Student: The target is a serine hydrolase family protein from Enterobacterales: MAAKRLVIVHGFMAAPEHHWFPWLQQQAEQSGLNVTVPKLPDSQAPQPEAWLDALTESIGEPDENCWLVGHSLGCITLLNYLTQRFPEAVAGGLLLVSGFSEPIPGLEMLDSFTREPVNAGSVIARISQRVVIGSLNDEIVPPEYSLRLSQQLSAPFYALPDQGHFLARDGVTELPLITSLFSPFWQK

The starting minibinder is: PTEEEVLKNLSDFEELAKTIGVSQETKVKDGIINAFITIPKDVEVEIEDHKKVFKGEGGEKVYLKVNANIVAKINPDKTVDVTTDLN

Structure prediction before any mutation:
Amino acid sequence: MAAKRLVIVHGFMAAPEHHWFPWLQQQAEQSGLNVTVPKLPDSQAPQPEAWLDALTESIGEPDENCWLVGHSLGCITLLNYLTQRFPEAVAGGLLLVSGFSEPIPGLEMLDSFTREPVNAGSVIARISQRVVIGSLNDEIVPPEYSLRLSQQLSAPFYALPDQGHFLARDGVTELPLITSLFSPFWQK
Amino acid sequence: PTEEEVLKNLSDFEELAKTIGVSQETKVKDGIINAFITIPKDVEVEIEDHKKVFKGEGGEKVYLKVNANIVAKINPDKTVDVTTDLN
């Protein structure tokens, strides 16, 4: 009877209707999940505390029925939500697409999101299904940044060819690897 | 995929692989692309096709038949799973 839910967290300059988010929402809803895609404030000029507050107010405390998917800047926002707002809560799974936890050259306007180190041990202890996905030709978040994040989180890293930054303009409006990895847990 | 696309993907993968000590050498002969992967001592590579595990004692080389893009899964225990059949 416990309903599972999926949360999809967008990144810089994005919105809930962008890229592969609507497709993933539809796939999860077809599997019986409740889906939330929070609209984070001022995504063109994001502020870490405002994003963290908006995410926390939108989705509350996670539990073992809560599945969390982030894209780009949304990944570190999810990590900060887990470690700073709910440091003792568990979640069903965490999947981070083109995520990073350190400053990216050329994206210095976002450095405030990565100022504090992530308490990776806390995440590892509380979430058994952890995955990082990257794109071999990502020119915005080079894949080595996502590989390092996966190493910090003791998570497998899936390196995909030719996905760009997983944007609609890169041709990425679906991302079937996510459902391949998570949907077996949604059926049980 | 085209030969040009596959060669680009192998080049992109080579750049990432260096961060875990795996080097790659690519050679094209008569339209056949071969990628030779040198595996360091603390890395294991499993190629999906057959439960073959390669350990990097002395720089073992693994070649891939290349008519498809490659997806790599880099695991926390420094094992690498390579899939050569992408959908």

Tutor: All the structures and binding outcomes here are computer predictions, not measurements.

Student: I'm thinking about E46G for the binder. Is it worth it?

Tutor: Probably not; binding is predicted to fall. E46, in binder strand 3, has no stable contact with the target, yet the glycine variant cannot be placed reliably. Glycine may loosen the strand, though the contacts offer no explanation. The starting design remains our reference.

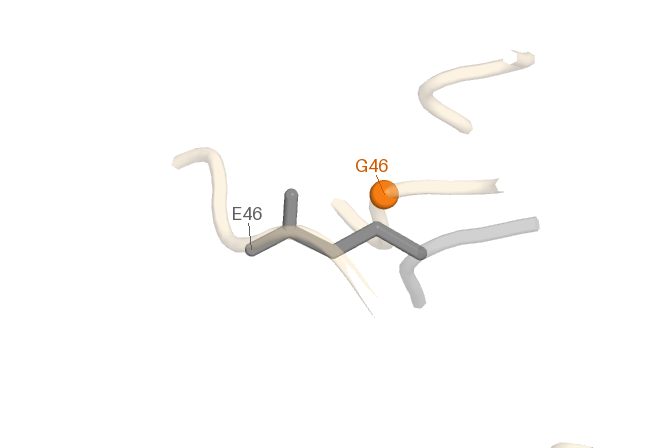
Binder mutation E46G, with the old side chain gray and the new orange; target residues, blue in close-ups, are too distant to appear. The close-ups each come from a single predicted structure, whose polar contacts are dashed; the description keeps to bonds found in a majority of the models.

Student: What happens to binding when the binder carries I70T?

Tutor: Predicted binding improves greatly, and this variant becomes the reference. In strand 6, isoleucine only grazes target P161, and the smaller, polar threonine grazes target A159, L160 and P161. The whole binder shifts, however. Its I47 now rests against target L136, P143 and L147, its K8 loses a salt bridge to target D162, and its D12 leaves both target L136 and the like-charged D162. The gain plausibly comes from this new hydrophobic seating.

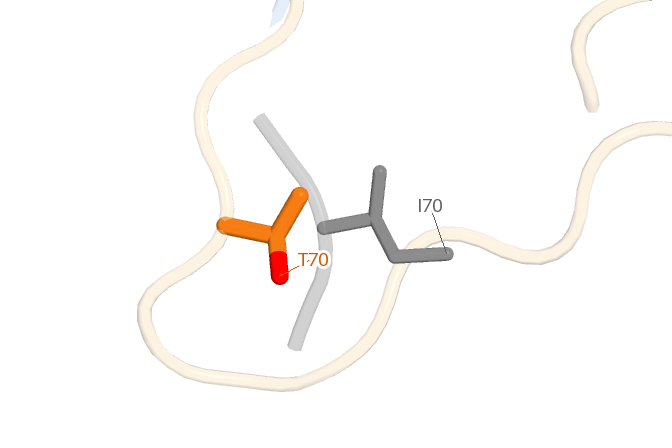
Binder mutation I70T, with no target residue near enough to draw.

Student: Does I74V leave the target bound more firmly than the reference does?

Tutor: No, about as firmly in the prediction, so I74 stays. This strand 6 residue lies against target L147 and F157 and forms a backbone hydrogen bond with F157. The shorter valine gives up L147 but keeps both interactions with F157, which seems to suffice.

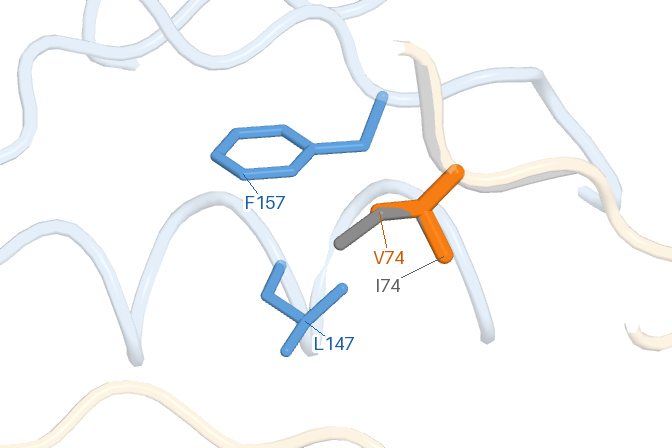
Binder mutation I74V with target L147 and F157.

Student: What does K73R do to binding?

Tutor: It sharply weakens predicted binding. Binder K73, in strand 6, leans on target P156 and Y158, probably through its methylene chain. With arginine, no dependable bound arrangement emerges. The charge is preserved, so side chain shape may be what matters.

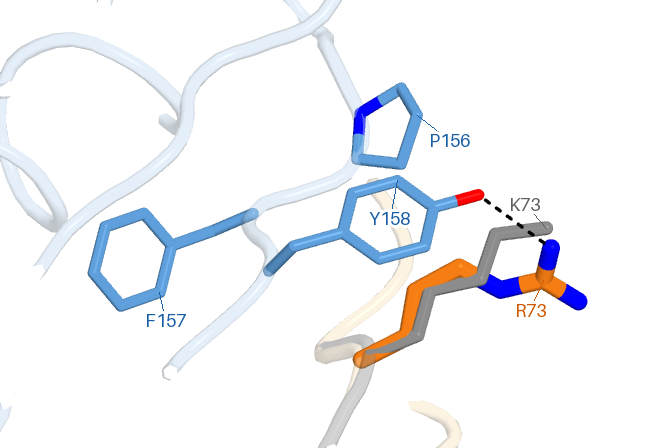
Binder mutation K73R with target P156, F157 and Y158.

Student: Explain what A35V does to binding.

Tutor: It leaves computed binding essentially unchanged and is not kept. Neither alanine nor the bulkier valine makes lasting contact with the target from this spot in strand 2.

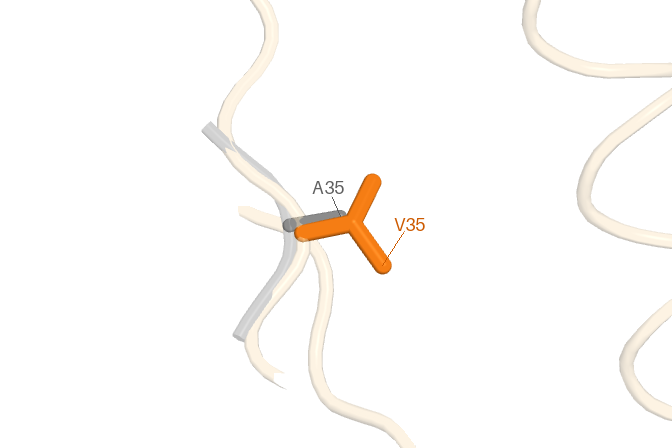
Binder mutation A35V, with no target residue close enough to show.

Student: Is H50T worth making?

Tutor: Probably not; a large drop in binding is predicted. Binder H50 sits in a loop and nestles against target L136 and N137, whereas the threonine variant has no reliable placement. A short, branched side chain presumably cannot replace the broad face of the histidine ring.

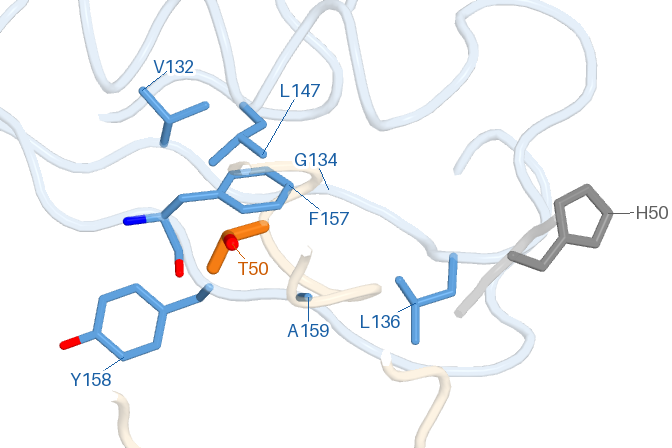
Binder mutation H50T, overlaid on the reference pose, with target residues including L136, L147 and F157.

Student: How does binding respond to N75W?

Tutor: It is expected to deteriorate. N75, in binder strand 6, only brushes target P156, while tryptophan presses against it. Binder K73 also gains a hydrogen bond to target Y158, but binder I47 loses touch with target F157. That loss may outweigh the additions, so new contacts alone don't guarantee a better design.

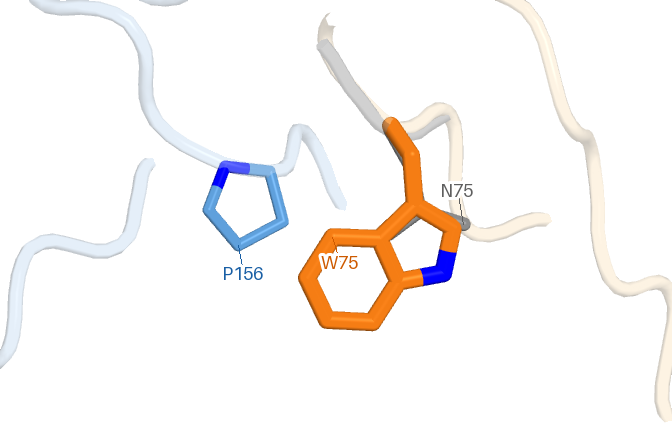
Binder mutation N75W with target P156.

Student: I'm curious whether I47M holds the target more firmly.

Tutor: No, the modelled hold is about the same, so I47 stays. From strand 3, isoleucine covers target L136, P143, L147 and F157. Methionine covers the same hydrophobic patch and also reaches target E144, with no evident benefit.

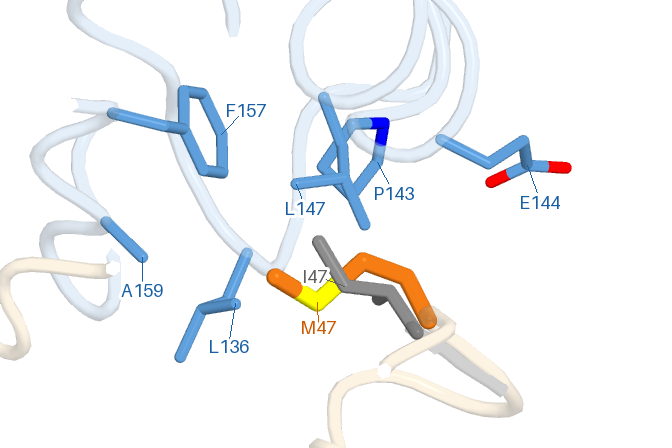
Binder mutation I47M with target L136, P143, E144, L147, F157 and A159.

Student: What does I74D do?

Tutor: It greatly weakens predicted binding. Isoleucine contacts target L147 and F157 and pairs with the F157 backbone, but the aspartate variant finds no convincing position on the target. Burying a carboxylate against those nonpolar side chains is probably too costly.

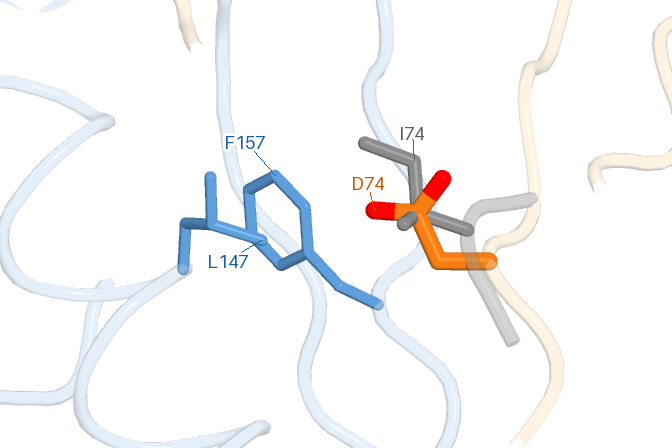
Binder mutation I74D, overlaid on the reference pose, with target L147 and F157.

Student: Explain the effect of N67L.

Tutor: It strongly enhances predicted binding, so the reference now carries I70T and N67L. The contacts don't explain this. Both residues merely skim target P161 from a binder loop, and the only other change is that binder P76 loses contact with target P156.

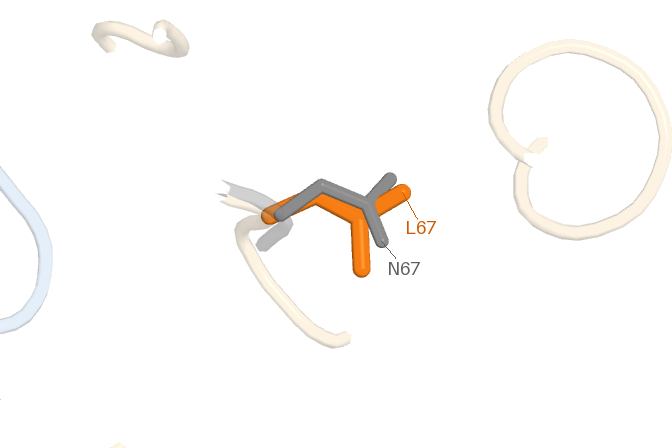
Binder mutation N67L, with no target residue near enough to draw.

Student: Would K73N be worthwhile?

Tutor: Probably not; binding is predicted to fall steeply. Lysine spans target P156 and Y158, while asparagine retains only Y158, and binder I74 also comes away from target L147. Taken with the arginine variant, this suggests that the site suits lysine's long, slender shape better than a short amide or a broad guanidinium tip.

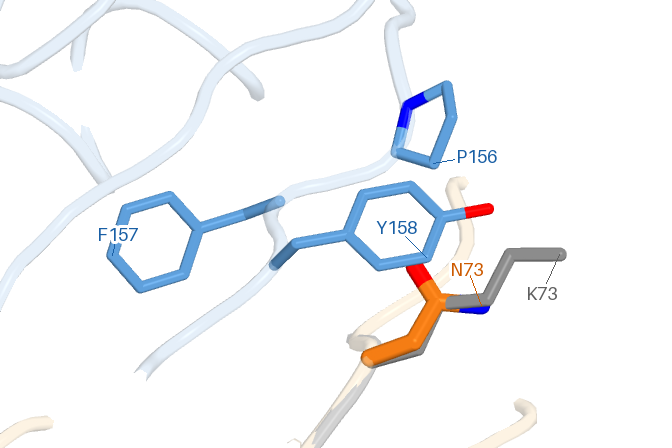
Binder mutation K73N with target P156, F157 and Y158.

Student: What happens when the binder carries K52G?

Tutor: Binding is expected to improve, and K52G joins the reference. Neither residue makes a consistent target contact from strand 4, so the cause is unclear. Removing a long, charged side chain might ease the target's approach, but that is conjecture.

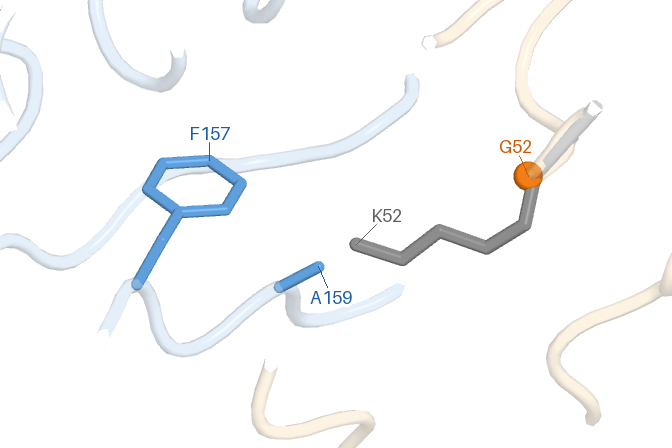
Binder mutation K52G with target F157 and A159.

Student: Is the target bound more firmly with I47L?

Tutor: No, about as firmly by prediction, and the reference stands. Leucine meets the same target residues as isoleucine: L136, P143, L147 and F157. Since methionine is tolerated too, this patch seems to accept several hydrophobic shapes of similar size.

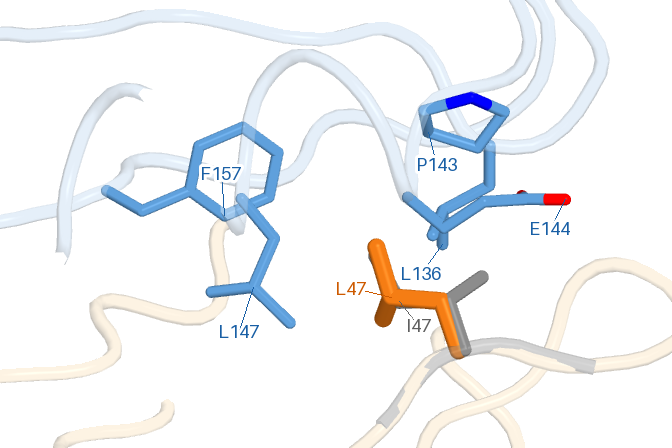
Binder mutation I47L with target L136, P143, E144, L147 and F157.

Student: What does I74E do to binding?

Tutor: It severely weakens computed binding. Where isoleucine fits against target L147 and F157, glutamate yields no trustworthy complex. It is longer than aspartate and fails in the same way, while valine is tolerated, which points to negative charge on a nonpolar surface as the likely problem.

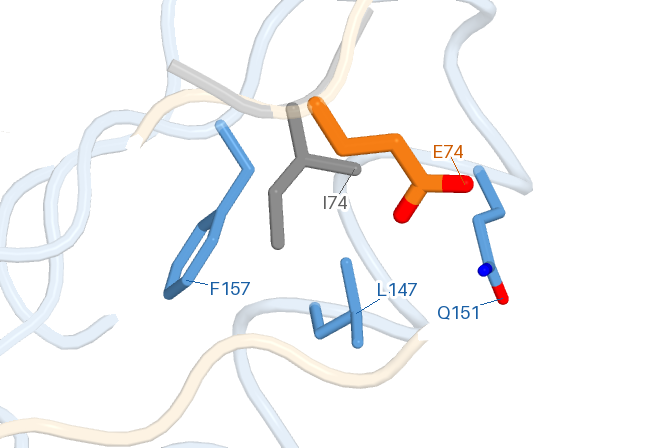
Binder mutation I74E, overlaid on the reference pose, with target L147, Q151 and F157.

Student: Explain how A68I affects binding.

Tutor: Predicted binding stays level, so A68 is retained. In this binder loop, alanine lightly touches target P161, and isoleucine adds only a glancing contact with target D162. The extra bulk apparently finds little to rest on.

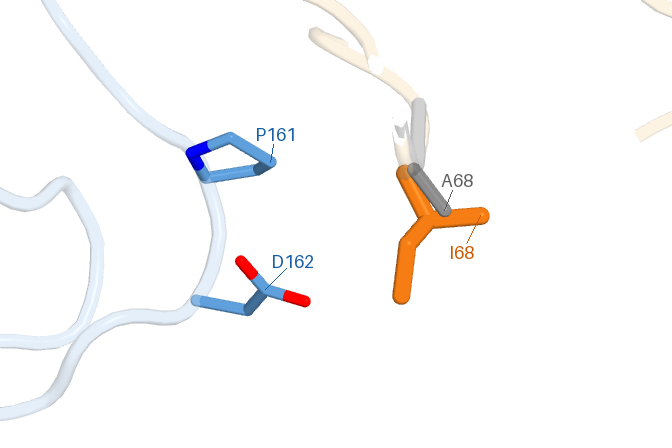
Binder mutation A68I with target P161 and D162.

Student: Which design comes out best overall?

Tutor: The variant combining K52G, N67L and I70T, which is predicted to bind far better than the start and has a confidently modelled interface: PTEEEVLKNLSDFEELAKTIGVSQETKVKDGIINAFITIPKDVEVEIEDHKGVFKGEGGEKVYLKVLANTVAKINPDKTVDVTTDLN

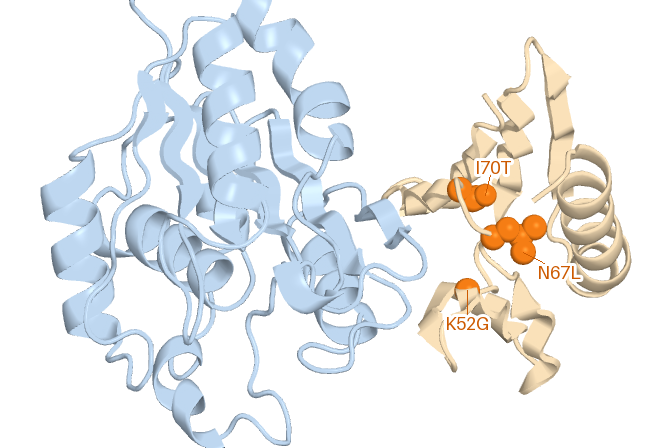
The final complex, with the target pale blue, the binder pale orange and side chains that differ from the start as orange spheres.

Student: So what does this target want from a binder?

Tutor: The predictions favor a binder strand paired with the target's own, through backbone hydrogen bonds from binder A72 to target A159 and from binder I74 to target F157. Around that pairing, they favor hydrophobic side chains: isoleucine, leucine or methionine at binder position 47 for target L136, P143, L147 and F157, and isoleucine or valine at binder position 74.

They also favor keeping binder K73 against target P156 and Y158, and binder H50 against target L136 and N137. Binder V66, V71 and P76 complete the interface, though no variant tests them. Outside the main contacts, the preferred binder residues are T70, which comes with a shifted pose, and L67 and G52, whose benefits remain unexplained.

The binder changes they argue against are an acidic residue at 74, arginine or asparagine at 73, threonine at 50, tryptophan at 75 and glycine at 46.